Scientist: The target is a PilZ domain-containing protein from Desulfoluna, and the binder is an antibody Fv, each chain numbered sequentially.

Target: MEKRKHARFNSTNLLSYACVNAENTVVQQGMGKTLDVSEGGILLETHVPIDPSHRVQLDIGFRDDVVEMTGDVAYTRTGETGRSESGIRFGEHSEKDHEVLLKFIEGFQKV

Starting Fv: VH: EVQLVESGGGLVQPGGSLRLSCAASGFTVSDYWMHWVRQAPGKGLEWVASIYSSDGRTSYADSVKGRFTISADTSKNTAYLQMNSLRAEDTAVYYCARDILSVFYTALDYWGQGTLVTVSS VL: DIQMTQSPSSLSASVGDRVTITCRASQSIGNDLAWYQQKPGKAPKLLIYSASTLQSGVPSRFSGSRSGTDFTLTISSLQPEDFATYYCQQGYFSGGLRLTFGQGTKVEIK

Predicted starting complex, target first:
């Protein structure tokens, strides 16, 4: 099991997210805190639990570049703060979007 | 410490049914994705079904969808595979396995020893 | 669905040989690939996850690498206990978690 403390990157980054149902209707949106991120996914802390049946759209940004990444909920749990933590695994995305994601990851990992 | 023990295999006629059990110890089944993976005699590994019982999500290989049902009983810390409308091509050793809980990757870190299902007339 | 093409299907090697096994994914999967070893009559055993990370207790002669959608398992100096069948595996989400295994590679004594 991965622990949040060890090898944890410094991040206070808040991300805008939206949850969509099978009809692509936004049924929930808000801001979440990035706890961890990689090429494959993101661990997001939110005050309101994310329904794992929905897909999650995230705005990933680096400077002036913002892309929308869409993913599926791998798991959810209650964190030590009492807030919800959701592991979101990214789906297919363009090479251009992936390049912005990599820059975001580098910025997250600098600390 | 972590152990998975499959049971319920046996000989069954085509069209019959069996229920397999995967008794887990050393961890809580609802904390992990659990999988059934089968292996026909002399053949490779084939994924069958998965469950995350904490939220009830399941998935099935196309070859078994509509015939097999994966489930779990948290009070017994046990996962199940209900197999209906069995066919000869379902003959295999059935393994249950635990997935490492990770955002970034999938890995089956613990496996049971398997239970043999033979479908023959 | 994502297909995993594993090669070769079998190979013969001697103790001490360097052995290389490959898996190719039909589309990009990042580093989400695992390798398993299976000996006759036994359940598979996890060797490598996340493309290149060794599972605890796995000897350092095993290594994994990735180049694009091509993944490689290498055994730097084959030992008698390494004669087995090896499988790659990936997972992805579509409503729930789905898995795909490569066809397997049997490593036999020459």

Where is the site?

Colleague: On target strands spanning D36–S38, G41–L43, D72–Y75 and R89, plus loop residues E39, G40 and P52. All structures and binding changes here are computed, not measured.

Scientist: Are heavy-chain Y52M and Y105F predicted to be beneficial, detrimental or neutral?

Colleague: Beneficial, so they form the incumbent. In CDR-H2, Y52 rests against target Y75, whereas M52 only grazes it and A74. In CDR-H3, F105 lacks the hydroxyl and loses a hydrogen bond to target E2, keeping its backbone bond to R89. These losses don't explain the gain.

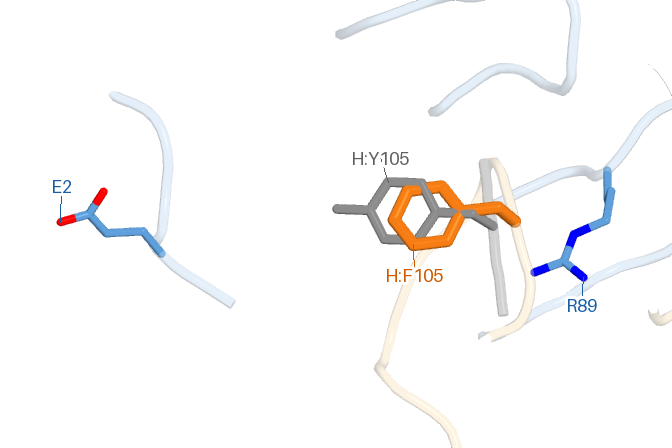
Heavy-chain Y105F beside target E2 and R89, with the old side chain gray, the new orange and target residues blue. Dashes in these pictures mark polar contacts in a single prediction; the discussion ignores those that don't recur across predictions.

Scientist: What happens to predicted affinity with heavy-chain M52K and F104M plus light-chain F93S?

Colleague: It falls sharply, leaving no reliable pose. The incumbent's heavy-chain F104 covers target D36–S38 and G41, while light-chain F93, in CDR-L3, lies against D72, A74 and R89. Removing both rings may cost too much packing.

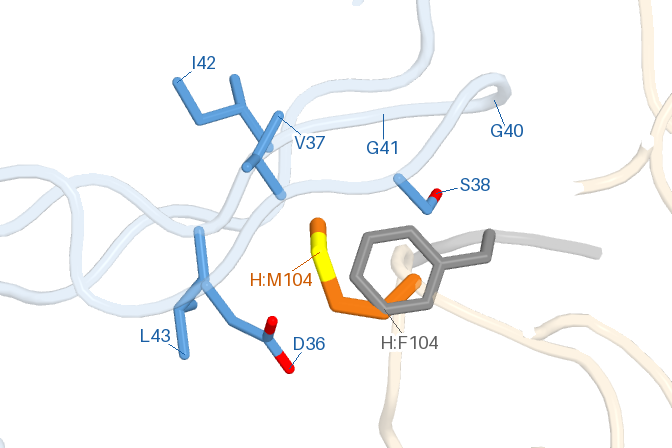
Heavy-chain F104M beside target D36–S38 and G40–L43.

Scientist: Is a candidate with heavy-chain D55Y and F104Y plus light-chain N31Q expected to bind less well than the incumbent?

Colleague: Yes, far less well. Y55 extends packing from target P52 to Y75 and T76, and Y104 adds a hydrogen bond to D36. But Q31 loses the bond to E39, and heavy-chain R57 and S102 lose theirs to V73 and R89. The new contacts apparently don't compensate.

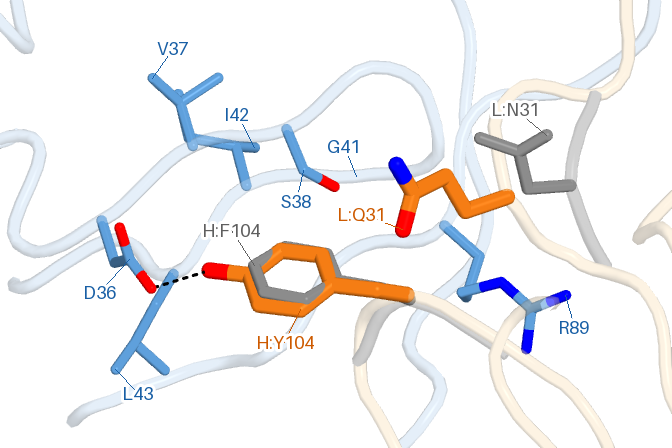
Heavy-chain F104Y and light-chain N31Q, with target D36–S38, G41–L43 and R89.

Scientist: Which predicted label fits heavy-chain L101I and F105M?

Colleague: Detrimental. I101 loses leucine's packing against target Y75, and M105 loses the backbone bond to R89. Heavy-chain S102 also releases R89, and V103 leaves G41 and I42, suggesting that CDR-H3 sits less snugly.

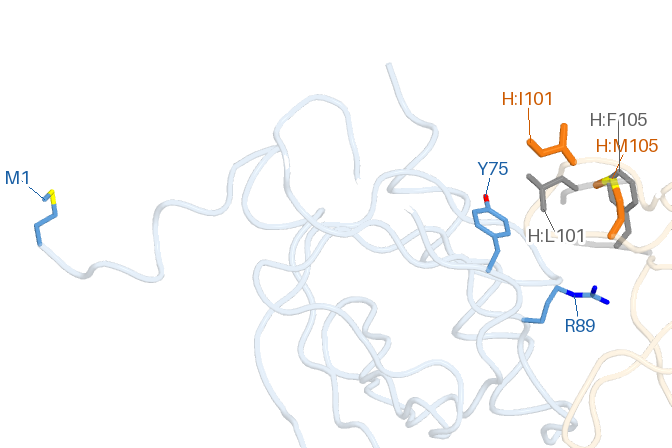
Heavy-chain L101I and F105M, with target M1, Y75 and R89.

Scientist: How does predicted affinity respond to heavy-chain F104G and light-chain G30S?

Colleague: It rises, making this the incumbent. G104 gives up the ring's packing and only brushes target G40, G41 and R89. Light-chain position 30 skims E39 either way. R89 trades backbone bonds from heavy-chain S102 and V103 for one from light-chain G91, and light-chain R66 loses its salt bridge to E39. Glycine may let CDR-H3 resettle, though neither mutation is isolated.

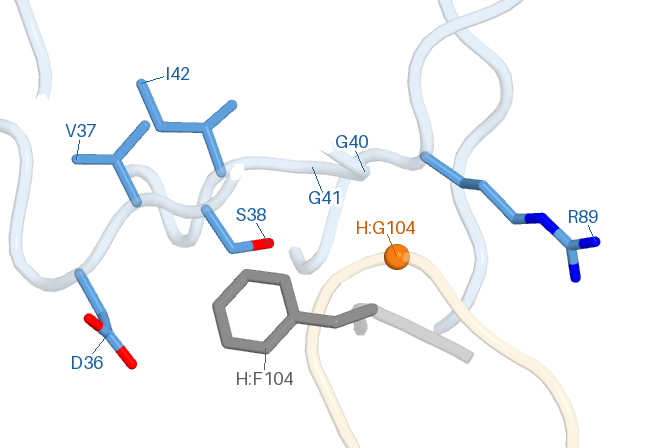
Heavy-chain F104G beside target D36–S38, G40–I42 and R89.

Scientist: Do heavy-chain G104F and light-chain F93S weaken predicted binding?

Colleague: Yes, greatly, and no dependable pose emerges. Phenylalanine at 104 is compatible with earlier poses, so suspicion falls on serine, too small to cover target D72, A74 and R89 as F93 does.

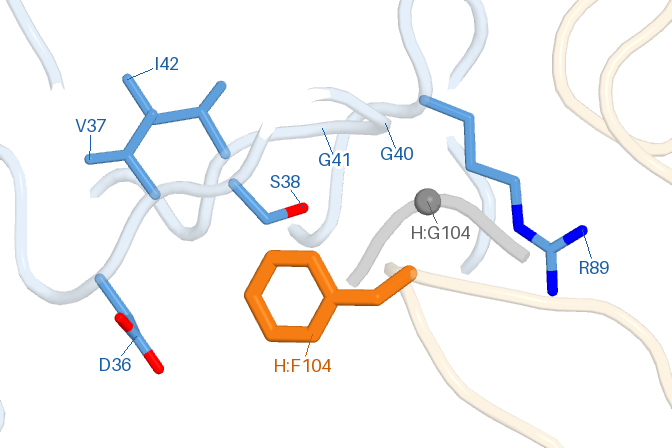
Heavy-chain G104F beside target D36–S38, G40–I42 and R89.

Scientist: How do the predictions class heavy-chain L101W with light-chain Q27K and F93K?

Colleague: Strongly detrimental. W101 spreads from target Y75 onto A74 and G87–R89, but K27 loses a faint contact with E92, and K93 makes none of phenylalanine's contacts. Lysine may be unwelcome beside positively charged R89.

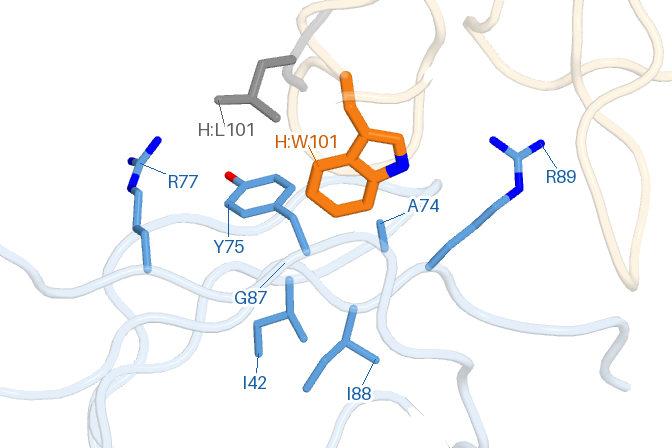
Heavy-chain L101W among target I42, A74, Y75, R77 and G87–R89.

Scientist: Where does expected affinity go with light-chain S30P and N31Y?

Colleague: Far down. Both original CDR-L1 residues lightly touch target E39. Y31 now packs against it, P30 loses contact, and the pose moves, with heavy-chain V103 and F105 gaining contacts around S38. Proline's rigidity or tyrosine's bulk could be responsible.

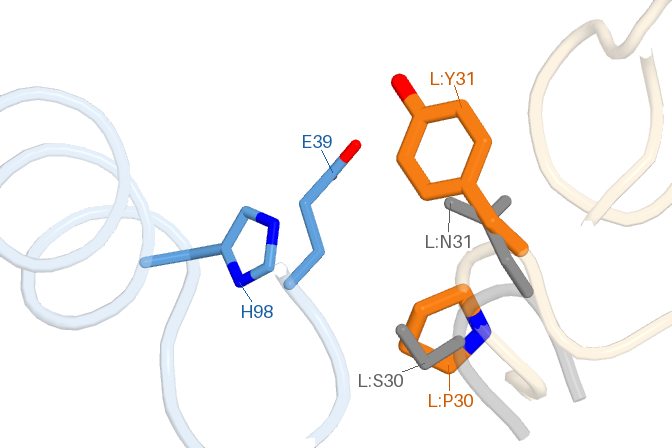
Light-chain S30P and N31Y, with target E39 and H98.

Scientist: Is the heavy-chain R57T and T106E candidate predicted to bind less well?

Colleague: Yes, much less, with no trustworthy pose. R57 lies against target P52 and hydrogen-bonds to the V73 backbone, a reach threonine probably can't match. T106 only grazes R89, and a potentially complementary glutamate there doesn't rescue the candidate.

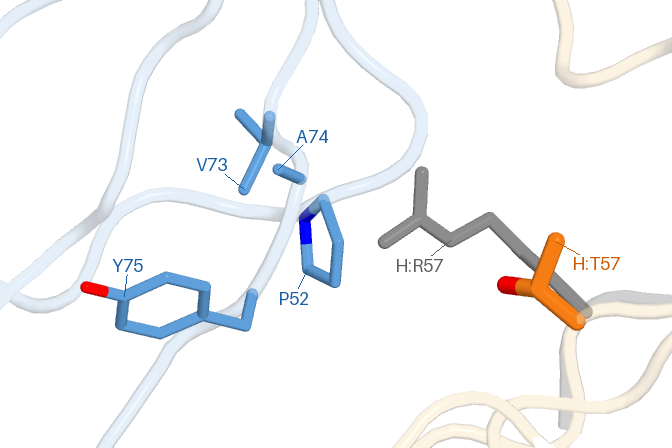
Heavy-chain R57T laid onto the earlier design's pose, with target P52 and V73–Y75.

Scientist: What is the computed verdict on heavy-chain W33Y and R57N?

Colleague: Detrimental. In CDR-H1, Y33 keeps tryptophan's bond to the target A74 backbone and adds packing on Y75. N57 bonds to A74 instead of V73. The pose shifts toward T76, and heavy-chain positions 55 and 57 both leave P52, again suggesting that arginine's length matters.

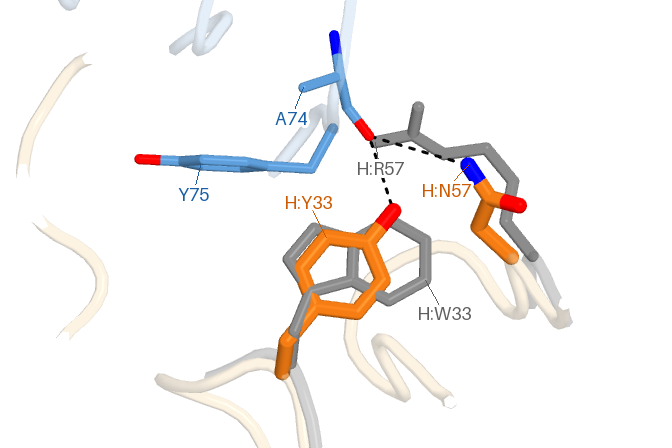
Heavy-chain W33Y and R57N by target A74 and Y75, with the old binder laid onto the new pose.

Scientist: What do heavy-chain D55W and T106I do to modelled affinity?

Colleague: It drops steeply, and the pose becomes uncertain. Tryptophan may crowd the spot where D55 meets target P52, while isoleucine removes a hydroxyl near R89. Either could matter.

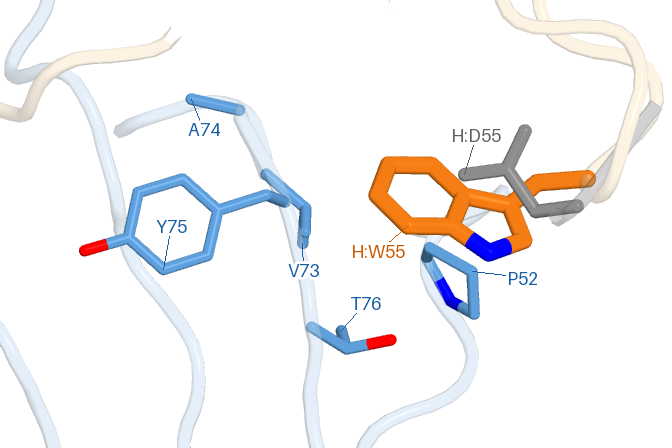
Heavy-chain D55W beside target P52 and V73–T76.

Scientist: Do heavy-chain S102P and G104M lower expected binding?

Colleague: Yes, substantially. M104 packs against target G41, which glycine only brushes, while P102 loses serine's light contact with Y75. Both replacements restrict the backbone, so CDR-H3 may lose useful freedom.

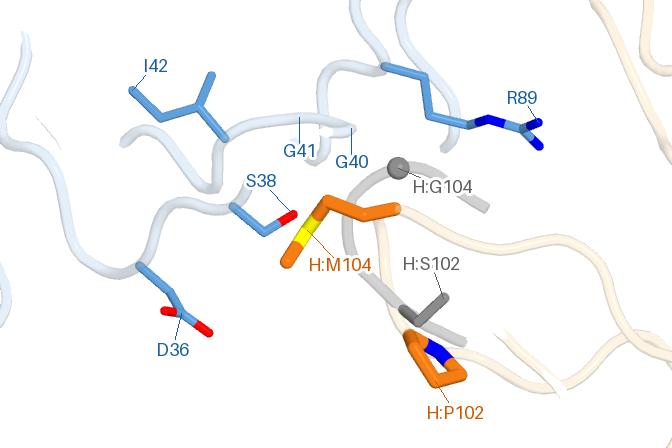
Heavy-chain S102P and G104M, with target D36, S38, G40–I42 and R89.

Scientist: Which label do the predictions give heavy-chain T58I and L101P plus light-chain G91D?

Colleague: Strongly detrimental, without a credible pose. T58 has no stable target contact, but L101 packs against Y75 and G91 bonds to R89 through its backbone. Proline and aspartate could distort those two loops.

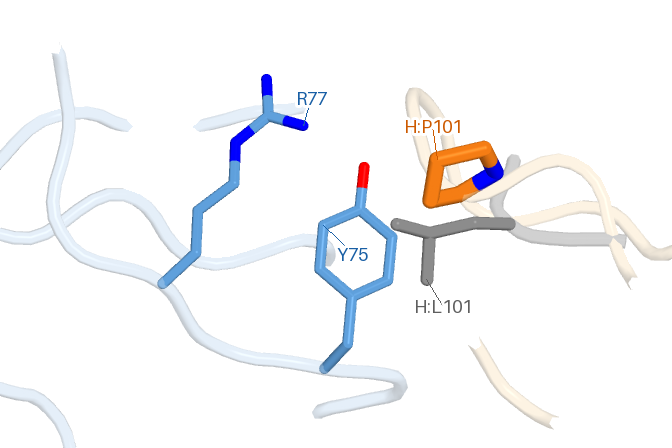
Heavy-chain L101P near target Y75 and R77.

Scientist: What happens to computed affinity with light-chain S28T and F93N?

Colleague: It falls sharply, and no pose is convincing. S28T is conservative and only marginally near target E92, so the likelier cause is losing F93's broad face against D72, A74 and R89.

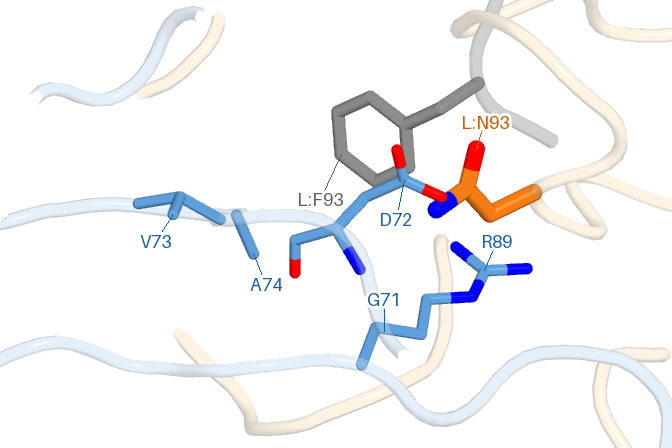
Light-chain F93N laid onto the earlier design's pose, with target G71–A74 and R89.

Scientist: With heavy-chain D55Y and light-chain S30G, is predicted binding weaker?

Colleague: Yes, far weaker, with the pose unresolved. S30G restores the starting glycine near target E39. Y55 again puts a ring where aspartate meets P52, which suggests that bulk is unwelcome there.

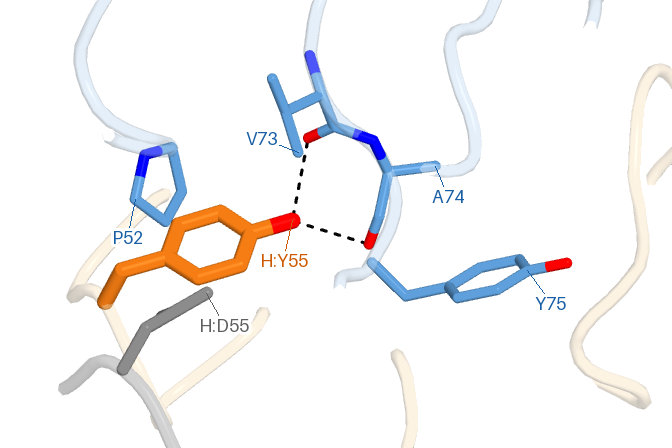
Heavy-chain D55Y beside target P52 and V73–Y75.

Scientist: How do the predictions label heavy-chain L101D and S102G with light-chain L97P?

Colleague: Beneficial, giving a new incumbent. D101 keeps leucine's packing against target Y75 and adds a backbone hydrogen bond to it. G102 turns a glancing contact into another such bond, while P97 loses a faint touch on R89. Heavy-chain M52 now packs against Y75, and V103 against D36 and V37. The loop seems better seated, though no single mutation can take credit.

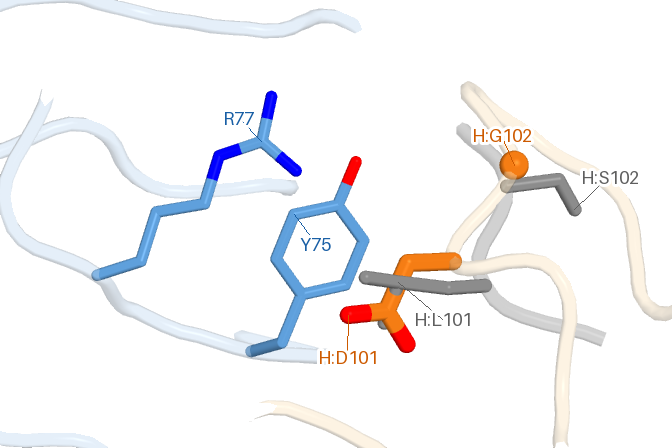
Heavy-chain L101D and S102G beside target Y75 and R77.

Scientist: Which design is best overall?

Colleague: That one, carrying heavy-chain Y52M, L101D, S102G, F104G and Y105F with light-chain G30S and L97P. It is predicted to bind far better than the start, with a confident interface.

Its sequence: VH: EVQLVESGGGLVQPGGSLRLSCAASGFTVSDYWMHWVRQAPGKGLEWVASIMSSDGRTSYADSVKGRFTISADTSKNTAYLQMNSLRAEDTAVYYCARDIDGVGFTALDYWGQGTLVTVSS VL: DIQMTQSPSSLSASVGDRVTITCRASQSISNDLAWYQQKPGKAPKLLIYSASTLQSGVPSRFSGSRSGTDFTLTISSLQPEDFATYYCQQGYFSGGPRLTFGQGTKVEIK

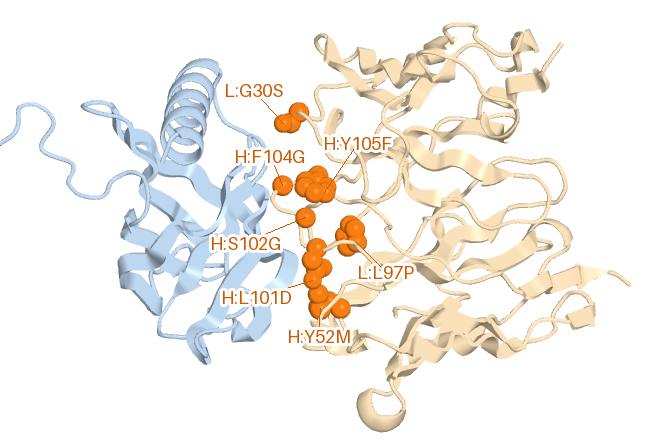
The whole final complex, target pale blue and binder pale orange, with side chains that differ from the start as orange spheres.

Scientist: So what does this target want?

Colleague: The predictions favor hydrogen bonds to the target's V73–A74 backbone from heavy-chain W33 and the long R57, with compact D55 against P52. Target Y75 takes packing from heavy-chain M52 and D101, and backbone bonds from D101 and G102. Small, hydrophobic V103, flanked by glycines, fits against target D36, V37, G41 and I42.

Target R89 pairs with acidic light-chain D32, the light-chain G91 backbone and heavy-chain T106's hydroxyl, while E39 pairs with light-chain N31 and R66. Aromatic light-chain F93 covers D72–A74 and R89.

Although mutations always come in groups, the predictions argue against polar replacements for light-chain F93, rings at heavy-chain 55, shorter residues at 57, and proline at 101 or 102. Extra contacts alone don't ensure better predicted binding.